The target is a DUF3846 domain-containing protein.

Target sequence: MFYVLINSKGIDIRESKKMLTLKEMQNLVGIEGEPAYIEVASYQSFSDKSITMICDEEFLMKECQPTCKTIEGTVIHGQVLIVGTNAKKDDFDLLTGEQVLIVRREVLLARLLRPR

Starting antibody Fv, with heavy chain (HC) and light chain (LC) each numbered sequentially: VH: EVKLLESGGGLVQPGGSQKLSCAASGFHLFFYRISWVRQAPGKGLEWIGEINVIYDEENYTPSLKDKFIISRDNAKNTLYLQMSKVRSEDTALYYCARRRLRPYYYWGQGTTLTVSS VL: DIVMTQAAFSNPVTLGTSASISCRSSKSLLDSNGNKSLYWYLQKPGQSPQLLIYQKSNRLSGVPDRFSSSGSGTDFTLRISRVEAEDVGVYYCAQRKGGMSTFGGGTKLEIK

Predicted structure:
């Protein structure tokens, strides 16, 4: 199972056996030792409605570069974490390999990034 | 289409209790912060509080902290505002509002609570 | 605990002229990077509030370019050039910091 991180270096696909804790998600979205106060993006940006993007709620107040866009055209700055959602369990979930392929195809990068 | 629909207003006697509802559609309530805001007749907007489900946190305007309880029912995709020992100054139009990477982009139409003697 | 202060009324304006609405916060809304957590809303008669300007001076899509925001630390101004009849309503400044929000008392824009 997987999660995806978007940053200034591009798309970083990581394998995991266990869903990330809230603390781990805050650290992944945060900048160098500064965990973020995270939020879900306003709209679903993928054809699979269970895939979502998590960003820093306060990214406009921080010195960070644009990384990706929502489908509505909102530019997100800073590190973006892409995971699944499970509305029936009220929780986030890891991505399947098929969902990772959807993310790679559909993610809207805010500027030119190098894929990994 | 993100929509918020408030209900549960109406007439209530002083000292009574009331529970307002905010039915959400177009998104899963669990993943978003939603606030309650009220507006007394002829007065401005007053932020009451919000629930942050990701952090399991509730934030309230300090002066209103003991009067209101915000809760949710994910199965019904509905947010609630419970109030107790209502007084005439609680007469207001009550809104729920959701963020869109910015504060309070989506607003409901409001539900009116009237506290009569 | 940040208090947002607005005058209840603007001076009445003639259609096609400019209006200014002032807002003051009890504490600086600037962070160390010069960013501010200030927002402007319009509530037209009988309607829900609508967001006009978020953070520094970013206009929401669909808001006319005749709306602009300026100010520093604790003093902020919403400027409306070429006021139109549809601009009538109550304008609120608001802040959000530390998971809490505060609205100003609102300023009613009146047309002569």
């Amino acid at each position: 199972m997987f999660y995806v991180l978007i940053n200034s270096k591009g798309i970083d696909i990581r394998e995991s056996k266990k869903m990330l804790t809230l603390k781990e998600m805050q650290n992944l979205v945060g900048i160098e030792g500064e965990p973020a106060y995270i939020e879900v993006a306003s709209y679903q940006s993928f054809s699979d409605k269970s895939i979502t993007m998590i960003c820093d709620e306060e990214f406009l107040m921080k010195e960070c570069q644009p990384t990706c866009k929502t489908i509505e055209g909102t530019v997100i700055h800073g590190q973006v974490l892409i995971v699944g959602t499970n509305a029936k369990k009220d929780d986030f979930d890891l991505l399947t390999g098929e969902q990772v392929l959807i993310v790679r195809r559909e993610v809207l990068l805010a500027r030119l990034l190098r894929p990994r | 289409e993100v929509k918020l629909l408030e209900s549960g207003g109406g007439l209530v006697q002083p000292g009574g209790s009331q529970k307002l509802s905010c039915a959400a559609s177009g998104f899963h309530l669990f993943f978003y912060r939603i606030s309650w805001v009220r507006q007394a007749p002829g007065k401005g907007l007053e932020w009451i509080g919000e629930i942050n489900v990701i952090y399991d946190e509730e934030n309230y305007t300090p002066s209103l902290k003991d009067k209101f309880i915000i809760s949710r029912d994910n199965a019904k995709n509905t947010l609630y505002l419970q109030m107790s020992k209502v007084r005439s100054e609680d007469t207001a139009l009550y809104y729920c509002a959701r963020r869109r990477l910015r504060p309070y982009y989506y607003w409901g139409q409001g539900t009116t609570l009237t506290v009569s003697s | 605990d940040i208090v947002m202060t607005q005058a209840a009324f603007s001076n009445p304006v003639t259609l096609g002229t400019s209006a200014s609405i002032s807002c003051r916060s009890s504490k600086s809304l600037l962070d160390s990077n010069g960013n501010k957590s200030l927002y402007w809303y319009l509530q037209k008669p009988g309607q829900s509030p609508q967001l006009l300007i978020y953070q520094k001076s970013n206009r929401l899509s669909g808001v006319p370019d005749r709306f602009s925001s300026s100010g520093s630390g604790t003093d902020f101004t919403l400027r409306i050039s070429r006021v139109e009849a549809e601009d009538v309503g109550v304008y609120y400044c608001a802040q959000r910091k530390g998971g809490m929000s505060t609205f100003g008392g609102g300023t009613k824009l009146e047309i002569k």

All structures and binding effects described here are computed predictions, not laboratory measurements.

## Step 1: CDR-L1 and CDR-L3

LC N33K, S37Y and R96L together make the modelled interaction much stronger. The starting antibody has no reliable pose, but this variant does. In CDR-L1, Lys33 lies against target Glu32 and Glu34, while Tyr37 hydrogen-bonds to target Glu58 and packs against it and Met61. LC Leu96 makes no lasting contact. A positive charge beside an acidic loop and a larger packing surface plausibly both help, though their shares are unknown. All three substitutions are carried forward.

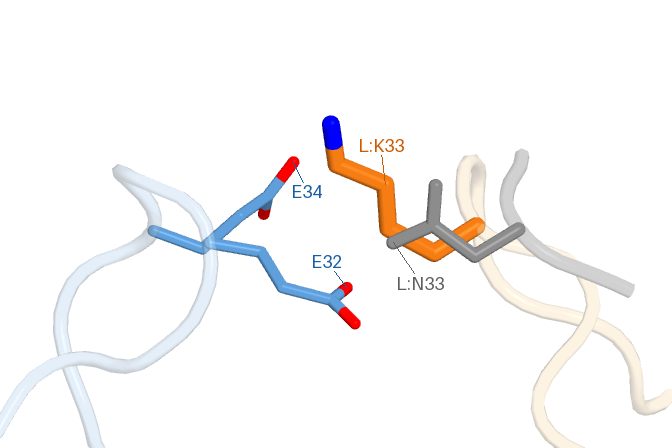
LC N33K beside target Glu32 and Glu34, with the old side chain gray, the new one orange and target residues blue. Only one of the repeated predictions is pictured each time, with dashes for its possible hydrogen bonds; only those that persist from model to model count as bonds in the text.

## Step 2: CDR-H1, CDR-H2 and the LC framework

With HC F31L, HC Y55V and LC Y54N, the modelled interaction becomes much weaker, and no dependable pose remains. In the best design so far, HC Phe31 packs against target Val40, Tyr43 and Thr85, and LC Tyr54 against target Leu60. HC Tyr55 covers target Leu22, Gln26, Tyr37 and Ile38, hydrogen-bonding to the Ile38 backbone. Removing three rings at once probably sacrifices too much packing.

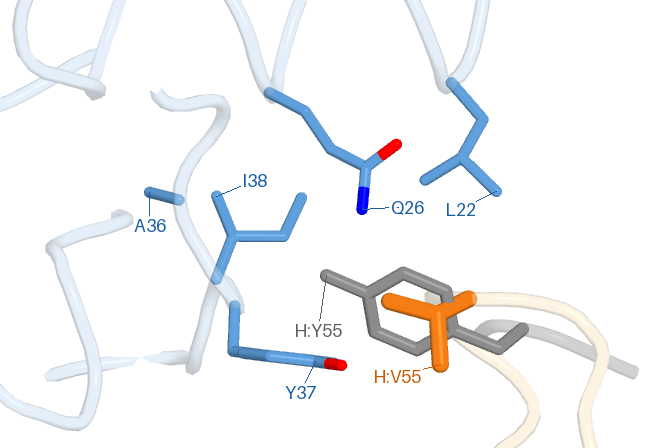
HC Y55V with target Leu22, Gln26, Tyr37 and Ile38.

## Step 3: CDR-H1 and CDR-H2

Pairing HC F30L with N52I weakens the modelled interaction sharply, leaving the pose uncertain. HC Phe30 normally rests against target Asp90, and HC Asn52 hydrogen-bonds to target Tyr37. Leucine offers less surface than phenylalanine, and an isoleucine side chain cannot hydrogen-bond, so either could be responsible.

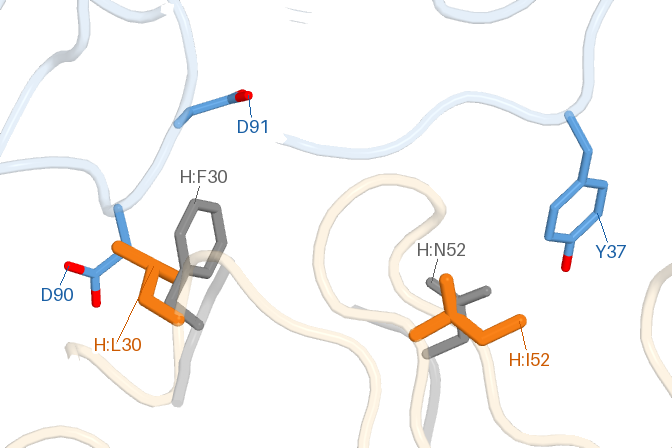
HC F30L and N52I with target Tyr37, Asp90 and Asp91.

## Step 4: CDR-H1 and CDR-L1

HC F31I and LC Y39I give a weaker modelled interaction. HC Ile31 still meets target Val40 and Tyr43 but falls short of Thr85, which the phenylalanine reaches. LC Ile39 packs on target Met61, which the tyrosine only grazes. As in step 2, the result is consistent with HC position 31 needing the reach of a ring.

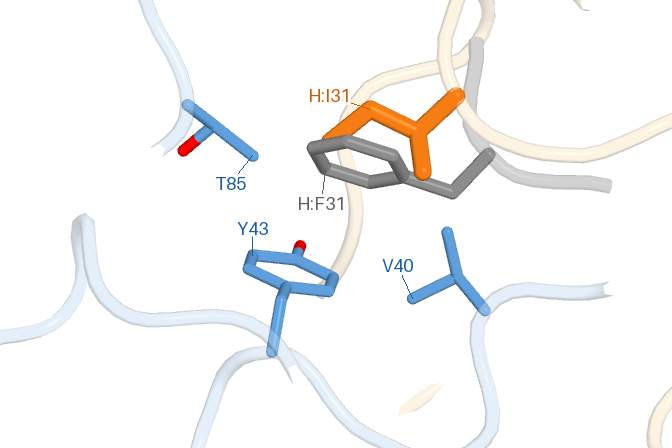
HC F31I with target Val40, Tyr43 and Thr85.

## Step 5: CDR-H3

The modelled interaction gets stronger with HC R100N and R102G. HC Arg100 gives up a salt bridge to target Glu39 and hydrogen bonds to Thr74 and the Ala41 backbone, and the asparagine only brushes Glu39. HC Arg102 gives up salt bridges to target Glu57 and Glu58.

In exchange, HC Gly102 adds a backbone hydrogen bond to target Glu39 while keeping the backbone pairing with Glu57. HC Leu101 now packs on target Ala41, and LC Tyr37 on target Lys62. Shedding two long side chains may let the loop sit more snugly, outweighing the lost charge pairs. Both substitutions are kept.

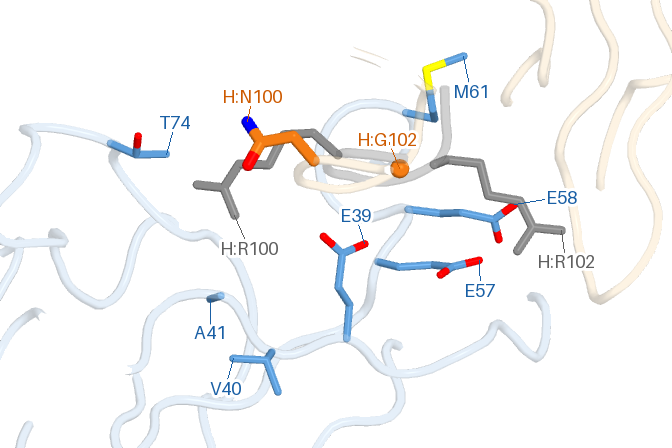
HC R100N and R102G with target Glu39, Ala41, Glu57, Glu58 and Thr74.

## Step 6: CDR-H1, CDR-H2 and CDR-L2

Combining HC R33I, HC Y55G and LC N58R leaves the modelled interaction far weaker, without a trustworthy pose. Isoleucine cannot reproduce the salt bridge from HC Arg33 to target Glu57. Glycine removes the HC Tyr55 ring and its hydrogen bonds to target Gln26 and Ile38. Since LC Asn58 hardly reaches target Leu60, the HC changes are the likelier causes.

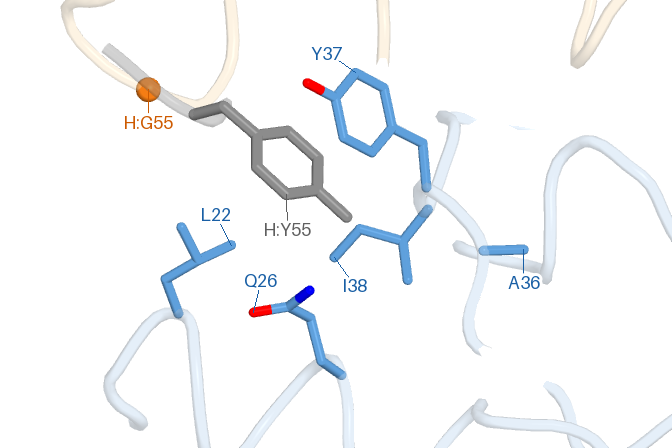
HC Y55G with target Leu22, Gln26, Tyr37 and Ile38.

## Step 7: CDR-L1 and CDR-L2

LC N35Q and K56L weaken the modelled interaction greatly. LC Asn35 packs against target Met61 and Lys62, whereas glutamine retains only Met61. LC Lys56 also lies on Met61, but leucine makes no stable contact. Some CDR-H1 contacts are gained, yet the salt bridge from HC Arg99 to target Glu57 disappears, as does the packing of HC Leu101 on target Ala41. The disturbance seems to spread to CDR-H3.

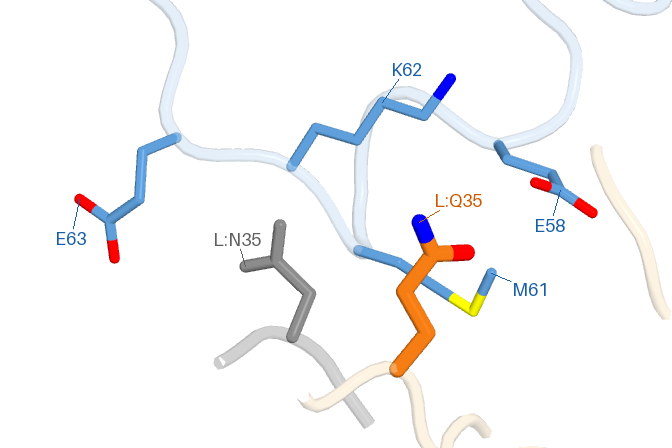
LC N35Q with target Glu58, Met61, Lys62 and Glu63.

## Step 8: CDR-L1 and CDR-L3

After LC Y39V and G99M, the modelled interaction is weaker. LC Val39 keeps the contact with target Met61. LC Met99 packs on target Tyr37, replacing the glycine's backbone hydrogen bond, while HC Arg33 loses its packing on that same ring. This exchange may be unfavorable, although both variants that shrink LC Tyr39 fare worse, so the valine may also contribute.

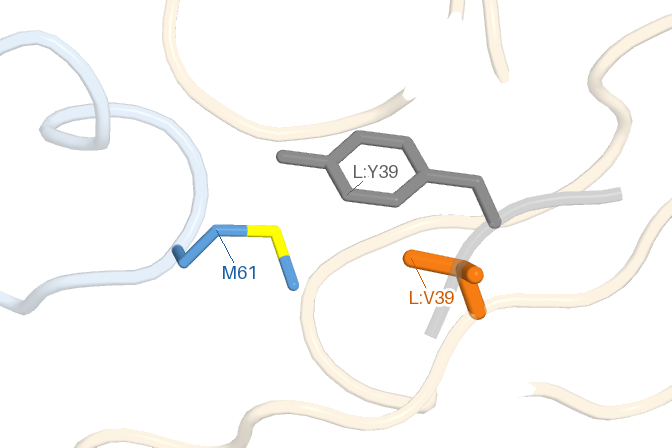
LC Y39V beside target Met61.

## Step 9: CDR-H1 and CDR-L3

HC Y32W with LC G99L produces a much weaker modelled interaction. HC Trp32 adds target Val40 to the tyrosine's contact with Tyr43, and LC Leu99 trades the backbone hydrogen bond to target Tyr37 for packing. Hydrogen bonds from HC Tyr55 to target Gln26 and from LC Ser32 to target Glu34 vanish. Tryptophan may be too bulky, but the contacts do not explain so large a drop.

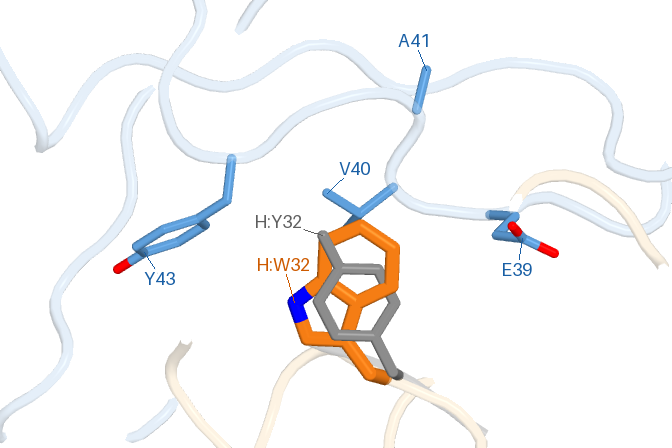
HC Y32W with target Glu39, Val40, Ala41 and Tyr43.

## Step 10: CDR-L1 and CDR-L2

The modelled interaction weakens with LC N35W and K56E. LC Trp35 keeps the packing on target Met61 and Lys62 and adds a hydrogen bond to the Met61 backbone. LC Glu56, however, loses hold of Met61, and the salt bridge from HC Arg99 to target Glu57 breaks again. The echo of step 7 suggests that the long, positive LC Lys56 suits this glutamate-rich region, though both steps also alter LC Asn35.

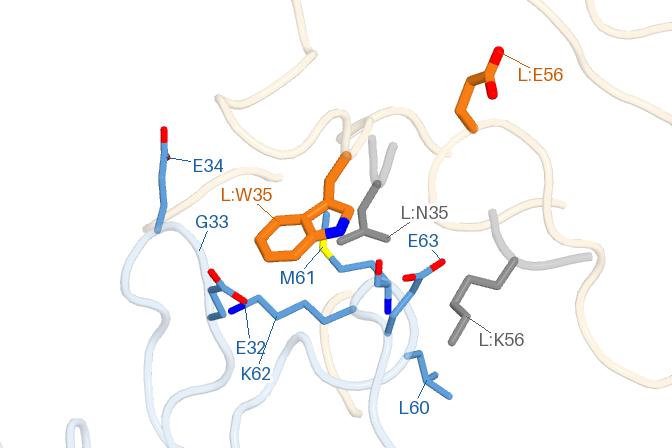
LC N35W and K56E with target Glu32 to Glu34 and Leu60 to Glu63.

## Step 11: CDR-L2 and CDR-L3

Introducing LC K56L and G99R makes the modelled interaction far weaker, and the pose can no longer be placed reliably. The substitutions affect the LC Lys56 contact with target Met61 and the LC Gly99 backbone hydrogen bond to target Tyr37. Another decline on replacing Lys56, this time with Asn35 intact, adds to the case for the lysine.

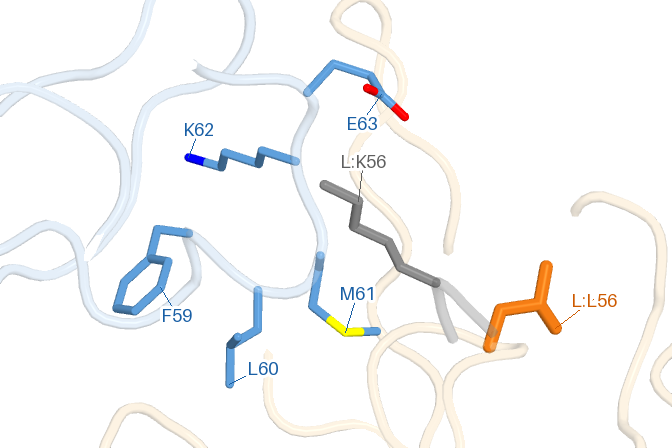
LC K56L with target Phe59 to Glu63.

## Step 12: CDR-H1, CDR-L1 and CDR-L3

HC R33L, LC S32F and LC G99R result in a weaker modelled interaction. The pose shifts, and HC Leu33 rests on target Glu39 without the arginine's salt bridge to Glu57. LC Arg99 now pairs with target Glu57 and Glu58. LC Phe32 exchanges the serine's hydrogen bond to target Glu34 for contacts along Leu60 to Glu63. Meanwhile, HC His28 and Phe31 come off target Tyr43, a loss the new contacts apparently cannot offset.

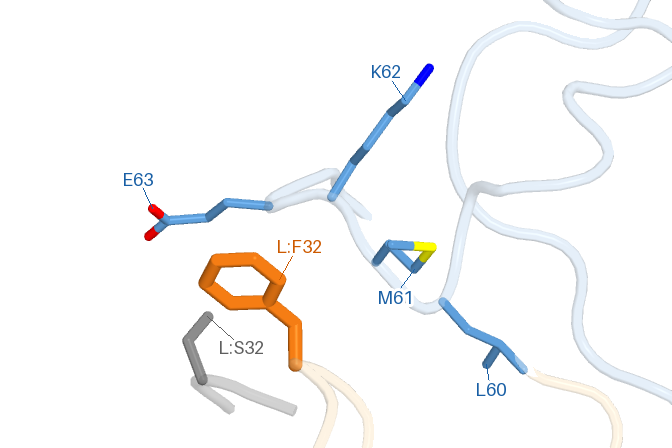
LC S32F with target Leu60, Met61, Lys62 and Glu63.

## Step 13: CDR-H1 and CDR-L3

Together, HC Y32F and LC G99K make the modelled interaction stronger. HC Phe32 packs against target Val40 as well as Tyr43, while LC Lys99 loses the glycine's hydrogen bond and only skims target Tyr37. HC His28 gains a hydrogen bond to target Tyr43, and HC Ile54 packs on target Leu22, although a few other contacts lapse.

Tryptophan also reaches Val40 in step 9, so that contact alone is no explanation. A compact ring without a hydroxyl may fit better, or the lysine's charge may help near the acidic surface. Both substitutions join the best design so far.

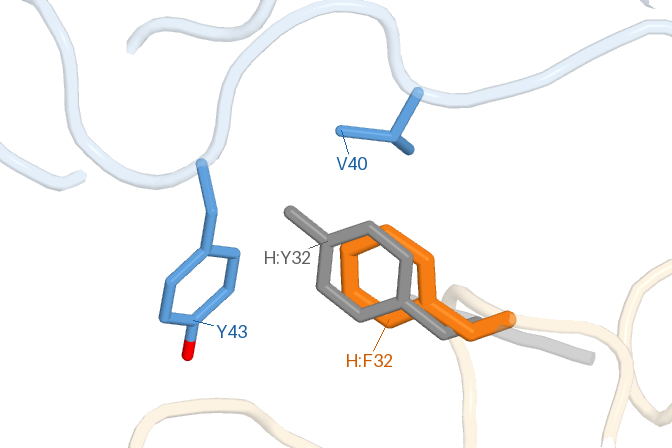
HC Y32F with target Val40 and Tyr43.

## Step 14: CDR-H1

HC H28S and R33K weaken the modelled interaction. HC Ser28 hydrogen-bonds to target Tyr43 and Asp90 but lacks the histidine's packing on Tyr43. HC Lys33 preserves the salt bridge to target Glu57 without the arginine's packing on Tyr37 and Glu57, and HC Arg99 loses its own bridge to that glutamate. Flat side chains seem to offer something here that charge and hydrogen bonding alone do not.

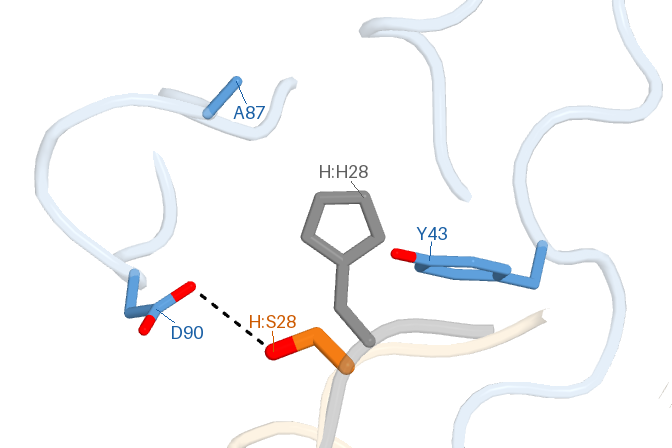
HC H28S with target Tyr43, Ala87 and Asp90.

## Step 15: CDR-L1 and CDR-L2

With LC L29F, K36N and N58K, the modelled interaction gets weaker. LC position 29 makes no consistent contact before or after, position 36 only grazes target Met61, and Lys58 just reaches target Leu60. The effect may be indirect: LC Asp31 moves close to the like-charged target Glu34, and LC Lys97 stops packing there, although LC Ser32 gains hydrogen bonds to it.

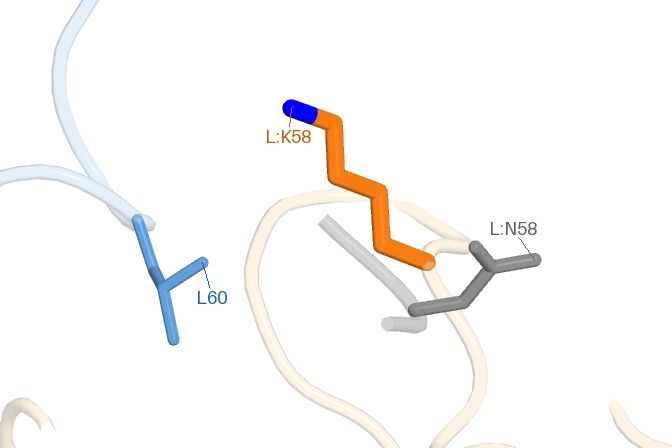
LC N58K beside target Leu60.

## Step 16: CDR-H2, CDR-H3 and CDR-L2

HC I54L, HC G102A and LC R59T make the modelled interaction much weaker. The pose moves, and HC Leu54 keeps only target Phe92 from the isoleucine's cluster of Leu22, Ile38 and Phe92. HC Ala102 loses the glycine's backbone hydrogen bonds to target Glu39 and Glu57. LC Thr59 gains packing on target Leu60, but HC Phe31 leaves target Tyr43. Even conservative changes can apparently unseat closely fitted loops.

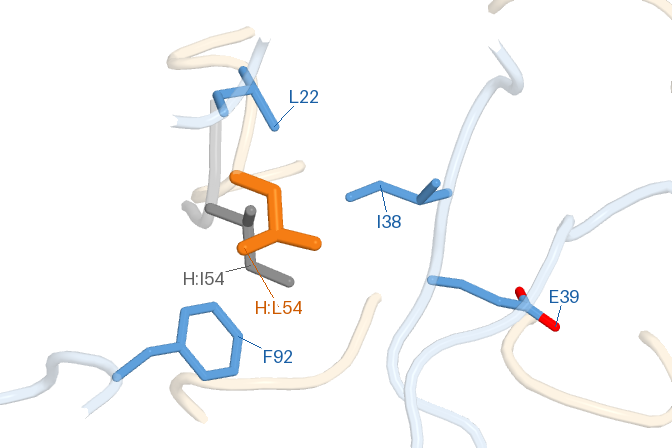
HC I54L with target Leu22, Ile38, Glu39 and Phe92.

## What the predictions favor

The best design overall comes from step 13 and carries HC Y32F, R100N and R102G with LC N33K, S37Y, R96L and G99K. Its pose is confidently predicted, and its modelled interaction is much stronger than at the start.

Final sequence: VH: EVKLLESGGGLVQPGGSQKLSCAASGFHLFFFRISWVRQAPGKGLEWIGEINVIYDEENYTPSLKDKFIISRDNAKNTLYLQMSKVRSEDTALYYCARRNLGPYYYWGQGTTLTVSS VL: DIVMTQAAFSNPVTLGTSASISCRSSKSLLDSKGNKYLYWYLQKPGQSPQLLIYQKSNRLSGVPDRFSSSGSGTDFTLRISRVEAEDVGVYYCAQLKGKMSTFGGGTKLEIK

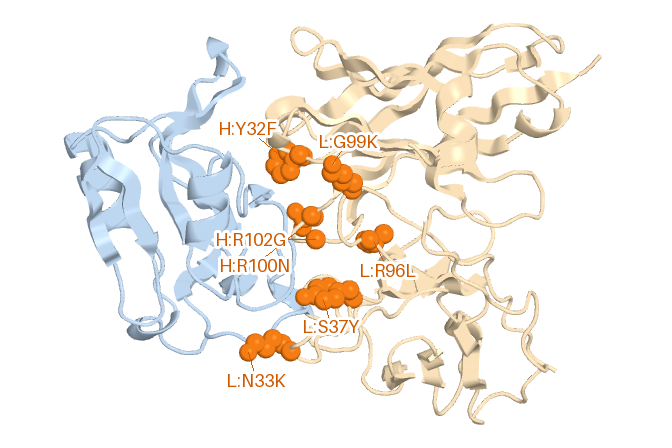
The final complex, with the target pale blue, the binder pale orange and side chains that differ from the start as orange spheres.

Because substitutions come in groups, preferences at single positions are inferences. The predictions favor rings at HC positions 28, 30, 31 and 32, covering target Val40, Tyr43 and Phe92, with phenylalanine the best residue tried at 32. HC Ile54 and Tyr55 supply branched and aromatic packing around target Leu22 and Ile38.

At the acidic center, HC Arg33 and Arg99 pair with target Glu57. Beside them, the predictions favor a compact CDR-H3, with Asn100, hydrophobic Leu101 against target Ala41, Phe59 and Ile76, and Gly102 bonding through its backbone.

On the LC, Lys33 and Lys97 pair with target Glu32 and Glu58, respectively, while Tyr37, Tyr39 and Lys56 pack around target Met61.

The predictions argue against shrinking the contacting rings, replacing HC Arg33 or LC Lys56, and restoring bulk to CDR-H3. Even on this acidic target, they favor close fit over simply adding salt bridges.